Minibinder replacements against a Chloroflexota NADH:ubiquinone oxidoreductase subunit

The target is the NADH:ubiquinone oxidoreductase 30kDa subunit domain-containing protein from Chloroflexota.

Target sequence: MAEQEENQEPASPPAESSETPAAAAHAEPNPPADPLEALTPAGRELLDDFLDVLKEFDPQAGALDDIPQVSIDKKHTLDACRLMKDDPRVGAQMLLCLSCVDYTEYFQMVYVLQSLRPERTLVLRTDIPYSDATIPSVTSVWRAADWYEREAHDLFGVSFDGHPDLSPLLLYEGFEGYPGRKEFPFNEYQEF

Starting minibinder sequence: MSDDLASLIREYFRLRRLLQFYLEVSDPGDPVIQEIIIYLKIILHELAREIREASEEEYRRRHQ

Structure prediction before any mutation:
Amino acid sequence: MAEQEENQEPASPPAESSETPAAAAHAEPNPPADPLEALTPAGRELLDDFLDVLKEFDPQAGALDDIPQVSIDKKHTLDACRLMKDDPRVGAQMLLCLSCVDYTEYFQMVYVLQSLRPERTLVLRTDIPYSDATIPSVTSVWRAADWYEREAHDLFGVSFDGHPDLSPLLLYEGFEGYPGRKEFPFNEYQEF
Amino acid sequence: MSDDLASLIREYFRLRRLLQFYLEVSDPGDPVIQEIIIYLKIILHELAREIREASEEEYRRRHQ
């Protein structure tokens, strides 16, 4: 069972009428019990290729709408990314975004990738324990990762092995704490 | 942390979450969604520059 069967954002307060609260995180539509059922035939074919390309890394299947997703152990991140870019069955030519999500006891790195022929989106996910907040850098695969890895390092404190320069991107050097973490005392005064 | 820096960082995270939302639940072929993603990336880069400047100003205040 994939770690991300459900949207991991905090559930929004449900609105049981057409007047849904705009400020709350919305829950995805109540999906079928199996998120893979949302995939079109083309999406399922891409997922099957994705899984096969990564088969030696014990990949776990997932989907969000018609977007195939795969989860792997963080130690395989660099090798998996190389395969995803180089193997034409996946052909992930572009890294559209790399995000770090704090789930309180672990981080999840989310790699949003795009193939160019045909143009399709796919997602790689991996969890990083708080106790070992390090992961291989993928800047050698996509230079676009440079900015996002520095962002995650600066705001969350995740280290990226092999990154050429993790100097601070947003915050001054020696800044105390990580504003991306849930426990950060970000706001001493309540805002509504 | 100064109120200015805190406000900028909160806005950065708000827009960052919005960007992730469009990347994960949007129709990848919809040109309106693609333009929103582009604008969000541009705004986030500009906001990151403002955060960097505010952060450096706070550093200078601490070391006067």
């Amino acid at each position: 069972m994939a770690e991300q069967e459900e949207n991991q954002e905090p559930a929004s307060p449900p609105a049981e009428s057409s007047e849904t609260p705009a400020a709350a995180a919305h829950a995805e539509p109540n999906p079928p019990a199996d998120p893979l059922e949302a995939l079109t035939p083309a999406g399922r074919e891409l997922l099957d290729d994705f899984l096969d390309v990564l088969k030696e890394f014990d990949p776990q299947a997932g989907a969000l709408d018609d977007i195939p997703q795969v989860s792997i152990d963080k130690k395989h991140t660099l090798d998996a990314c190389r395969l995803m870019k180089d193997d034409p069955r996946v052909g992930a030519q572009m890294l559209l975004c790399l995000s770090c999500v704090d789930y309180t006891e672990y981080f999840q790195m989310v790699y949003v990738l795009q193939s160019l022929r045909p143009e399709r989106t796919l997602v790689l996910r991996t969890d990083i324990p708080y106790s070992d907040a390090t992961i291989p850098s993928v800047t050698s695969v996509w230079r676009a990762a440079d900015w996002y890895e520095r962002e995650a390092h600066d705001l969350f404190g995740v280290s990226f092995d092999g990154h050429p320069d993790l100097s601070p991107l947003l915050l001054y050097e020696g800044f105390e704490g990580y504003p991306g973490r849930k426990e950060f005392p970000f706001n001493e005064y309540q805002e509504f | 942390m100064s109120d200015d820096l805190a406000s900028l960082i909160r806005e950065y995270f708000r827009l960052r979450r919005l960007l992730q939302f469009y990347l994960e639940v949007s129709d990848p072929g919809d040109p309106v969604i693609q333009e929103i993603i582009i604008y969000l990336k541009i705004i986030l880069h500009e906001l990151a520059r403002e955060i960097r400047e505010a952060s450096e100003e706070e550093y200078r205040r601490r070391h006067q």

Nothing here is measured at the bench; every structure and outcome comes from a structure prediction model.

Step 1 makes the replacement R52L in the binder's second helix and is predicted to be very harmful relative to the parent, the best design so far (here the starting sequence). R52 hydrogen bonds to the backbone of target P168. A leucine side chain cannot donate that bond, which may be why the model finds no reliable placement for the variant.

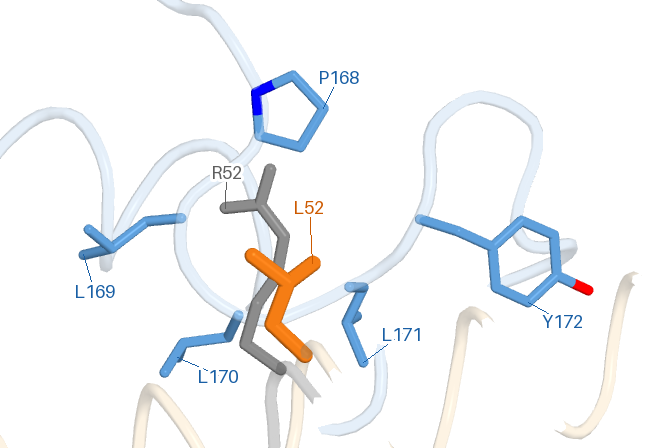
R52L beside target P168, L170 and Y172, with the old side chain in gray, the new one in orange and the target's residues in blue. These views use one predicted model apiece and draw its polar contacts as dashes; some don't hold up in repeat predictions, and the text doesn't count them.

Step 2, I9T in the first helix, is also predicted to be very harmful. I9 rests against target P179 and F186, whereas the threonine variant has no dependable binding position. A smaller, more polar side chain probably covers these nonpolar rings poorly.

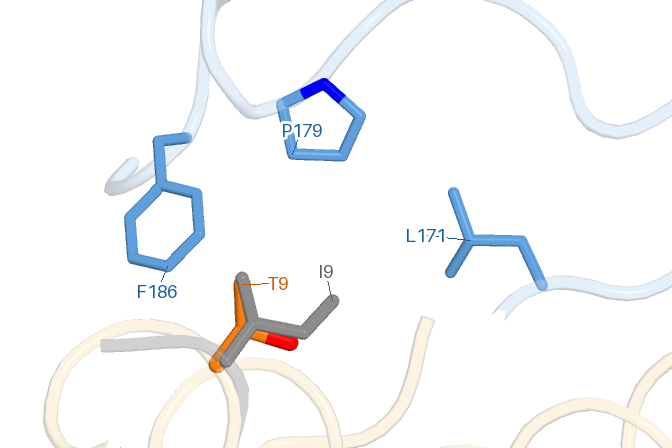
I9T, overlaid on the parent's pose, with target L171, P179 and F186.

Step 3 combines A6I, Y12V and Y59L, a set predicted to be strongly harmful. In the parent, A6 grazes target F186, Y59 lies against target Y172, and Y12 hydrogen bonds to target E151 while contacting L155 and L170. The variant cannot be placed with confidence. Losing the hydroxyl and ring of Y12 is a plausible cause, but none of these replacements is tested alone.

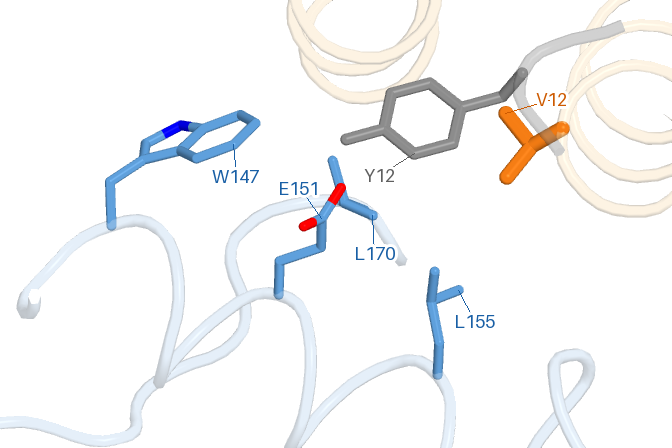
Y12V among target W147, E151, L155 and L170.

In step 4, D3R near the start of the first helix is predicted to be helpful. D3 has no consistent contact with the target, while R3 brushes target Y189, Q190 and E191. A long, positive side chain may suit the neighborhood of E191 better than a short, negative one, although the contacts are faint. This design becomes the parent.

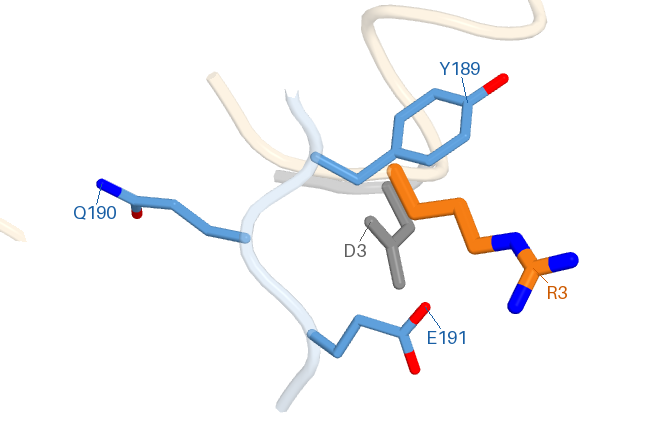
D3R with target Y189, Q190 and E191.

Step 5 introduces Q20V, P28G and P31R, which together are predicted to be very harmful. Binder Q20 hydrogen bonds to target S99, P28 in the loop between the helices skims target T121, and P31 has no regular partner. After the change, the binding mode is uncertain. Valine cannot make the side-chain hydrogen bond, and removing the prolines may also loosen the turn into the second helix.

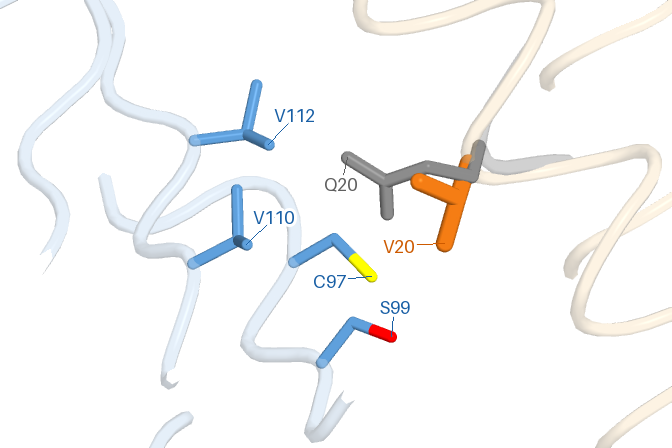
Q20V near target C97, S99, V110 and V112.

Q20V alone, in step 6, is predicted to be very harmful as well. The model again fails to settle on a complex, so this replacement is damaging even with both prolines present. Target S99 lies near the nonpolar V110 and V112, yet the site appears to need the reach or the polar amide of glutamine. Valine's weaker tendency to form helices may contribute.

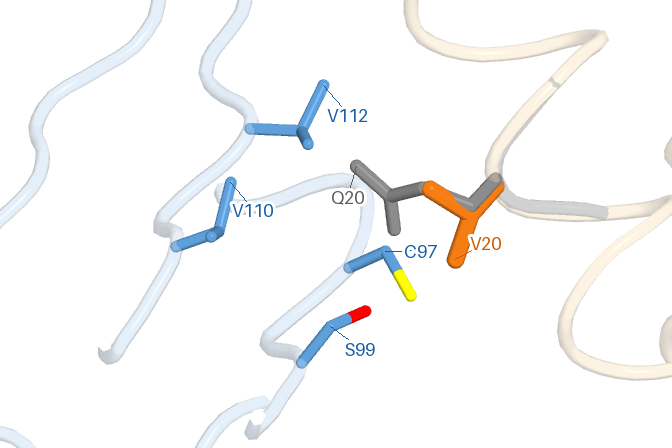
Q20V superimposed on the parent's pose, with target C97, S99, V110 and V112.

Step 7 makes E24I, late in the first helix, and is predicted to be harmful. E24 leans on target L64 and forms a salt bridge with target R125. Isoleucine keeps the L64 contact and adds target V112, but gives up the charge pair. The extra nonpolar contact apparently does not make up for that loss.

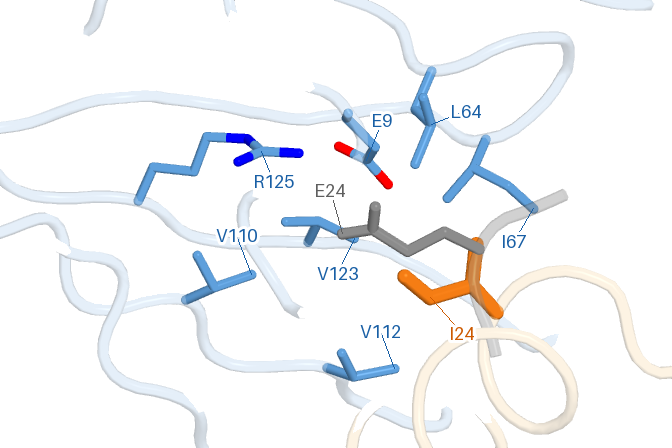
E24I with nearby target residues, including L64, V112 and R125.

For step 8, L5I in the first helix, the prediction is strongly harmful. L5 makes only glancing contact with target F175, yet the variant has no convincing docked position. The contacts do not explain so large an effect, though isoleucine branches closer to the backbone and could disturb the binder's own packing.

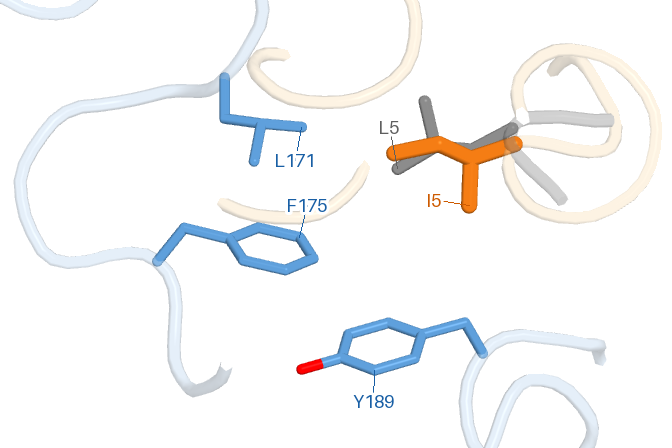
L5I beside target L171, F175 and Y189.

Step 9 changes the first helix with F13A, L19F and V25L and is predicted to be very harmful. In the parent, F13 sits against target L155, F156, P179 and G180, L19 just reaches target C97, and V25 meets target L64. No trustworthy complex emerges for the variant. Alanine would leave the patch under F13 largely uncovered, but crowding from the two enlarged side chains is also possible.

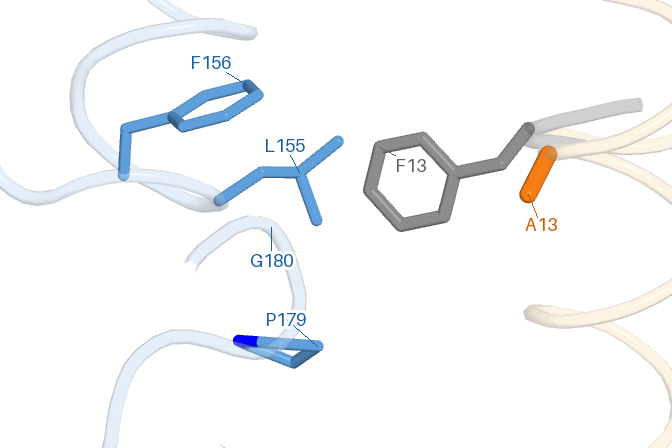
F13A, laid over the parent's pose, with target L155, F156, P179 and G180.

Together, R10Y, Q20N and K41R in step 10 are predicted to be highly harmful. Binder R10 lies along target F186 and hydrogen bonds to target N187, Q20 bonds to target S99, and K41 bonds to the backbone of target L96. All the new side chains can form hydrogen bonds, but the model cannot position the variant reliably. Length and geometry may therefore matter at one or more of these sites.

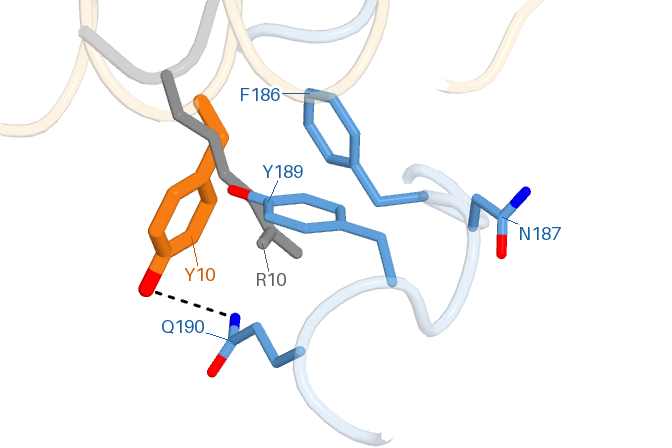
R10Y with target F186, N187, Y189 and Q190.

Step 11 brings R3M, Y12W and R52Q, and the combination is predicted to be very harmful. Methionine removes the positive charge near target E191, and tryptophan lacks the hydroxyl that Y12 offers target E151. Glutamine is shorter than R52, which in this parent bonds to the backbone of target P168 and lies over L170. The variant's placement is unresolved, and the share of each replacement is unknown.

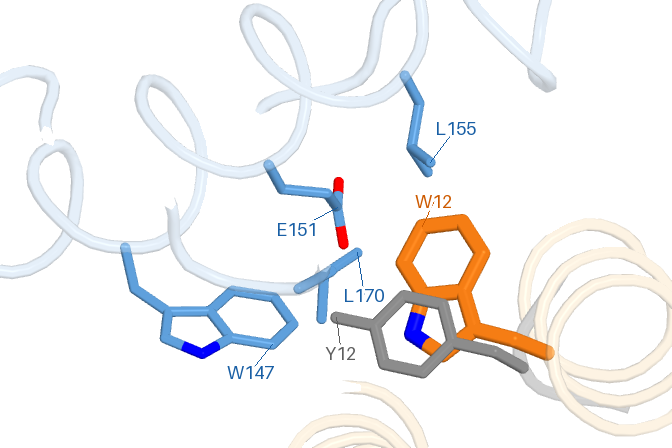
Y12W among target W147, E151, L155 and L170.

In step 12, S55A in the second helix is predicted to be strongly harmful. S55 tucks against target L171 and hydrogen bonds to the backbone of target Y172. Alanine lacks only the hydroxyl, yet the model loses confidence in the complex. This suggests that the bond helps hold the helix against this target loop.

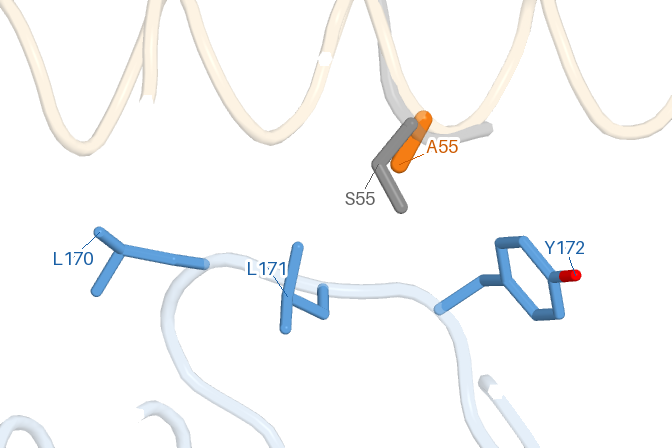
S55A, overlaid on the parent's pose, with target L170, L171 and Y172.

Step 13, L23Q in the first helix, is predicted to be very harmful. L23 presses against target L96 and C97, and the glutamine variant has no clear binding mode. An amide is probably costly to bury against these nonpolar side chains.

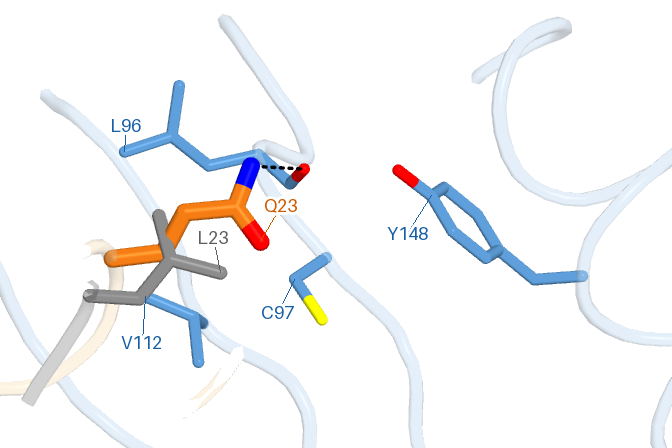
L23Q near target L96, C97, V112 and Y148.

Step 14, L23A at the same position, is predicted to be very helpful. Alanine keeps the contacts with target L96 and C97 and adds V112. Elsewhere, binder P28 now meets target R120, and binder I37 meets target L96. Taken with the glutamine result, this suggests that the site prefers a side chain both small and nonpolar, which may let this end of the binder sit closer. The new parent carries D3R and L23A.

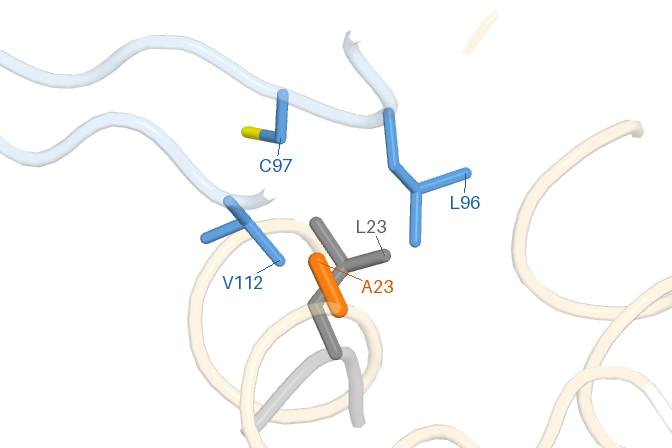
L23A near target L96, C97 and V112.

Step 15 pairs S26A and D27Q in the loop with K41Q in the second helix, and is predicted to be very harmful. A26 keeps a backbone hydrogen bond to target T121 but loses the serine's side-chain bonds to target Q114 and T121. Q27 brushes T121, where D27 has no steady partner. Q41 only grazes target L96 and Y148, without lysine's bond to the L96 backbone. The binder shifts, parting its A6 from target F186 and its A23 from target V112. The lost hydrogen bonds are a likely cause, though their effects cannot be separated.

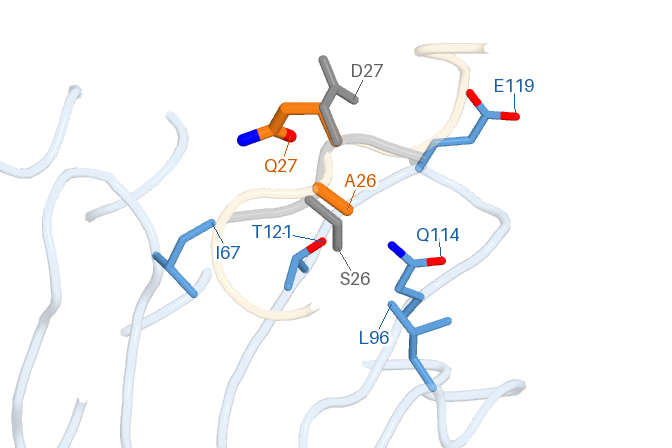
S26A and D27Q with target I67, L96, Q114, E119 and T121.

R61A, near the end of the second helix, is predicted to be highly harmful in step 16. Neither arginine nor alanine here contacts the target consistently. Even so, binder M1 and A6 lose contact with target F186, and binder A23 loses target L96. Local contacts offer no explanation, so any effect is presumably indirect.

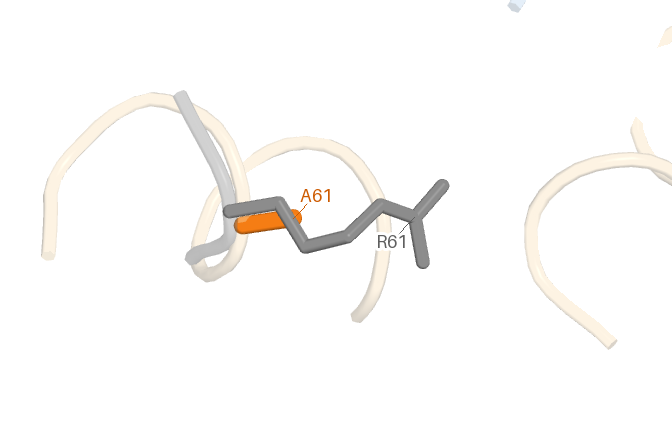
R61A, with no target residue close enough to draw.

Step 17 combines I9L, D27Q and I51V and is predicted to be helpful. L9 retains the contact with target P179, and V51 the contact with target L170, so both sites stay covered by nonpolar side chains. Q27 hydrogen bonds to the backbone of target D66 and T121, which D27 does not. These bonds may account for the gain, but D27Q is never tested alone and also appears in the harmful step 15. All three replacements are kept.

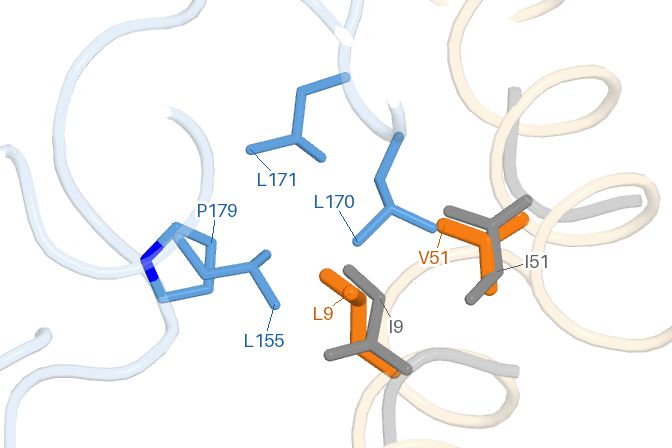
I9L and I51V with target L155, L170, L171 and P179.

The best design overall carries D3R, I9L, L23A, D27Q and I51V. It is predicted to be far better than the starting binder, and its interface is modelled with confidence.

Final sequence: MSRDLASLLREYFRLRRLLQFYAEVSQPGDPVIQEIIIYLKIILHELAREVREASEEEYRRRHQ

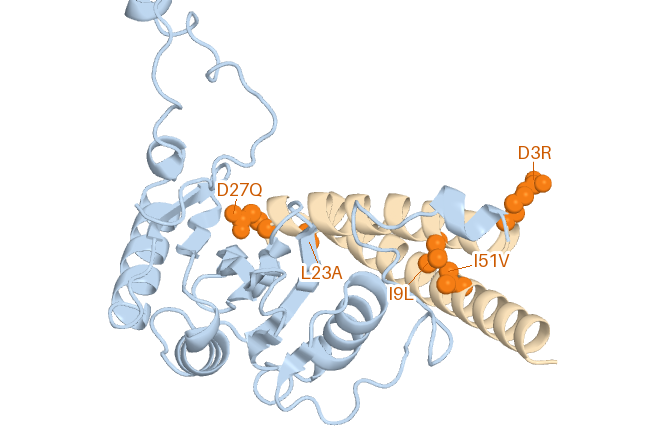
The final complex, with the target in pale blue, the binder in pale orange and the side chains that differ from the start as orange spheres.

The predictions favor a binder that covers this target's nonpolar patches while keeping well-placed polar contacts. Single replacements give the clearest guidance: a small nonpolar residue at binder position 23 against target L96, C97 and V112, glutamine at 20 beside target S99, and glutamate at 24 opposite target R125. They also favor R52 and S55, which bond to the backbone of the target loop from P168 to Y172, and arginine over aspartate at 3. Position 9 appears to need a sizeable aliphatic side chain, isoleucine or leucine, against target P179.

With less certainty, because they change only in groups, the predictions favor aromatic Y12 and F13 around target L155, K41 reaching the backbone of target L96, and polar S26 and Q27 near target T121. Binder R16 forms a salt bridge with target E151 in both the starting and final models, but is never varied. The changes to avoid, on these predictions, are trading the polar anchors for nonpolar side chains, placing polar groups at 9 or 23, and assuming that residues with little target contact, such as binder L5 and R61, are free to change.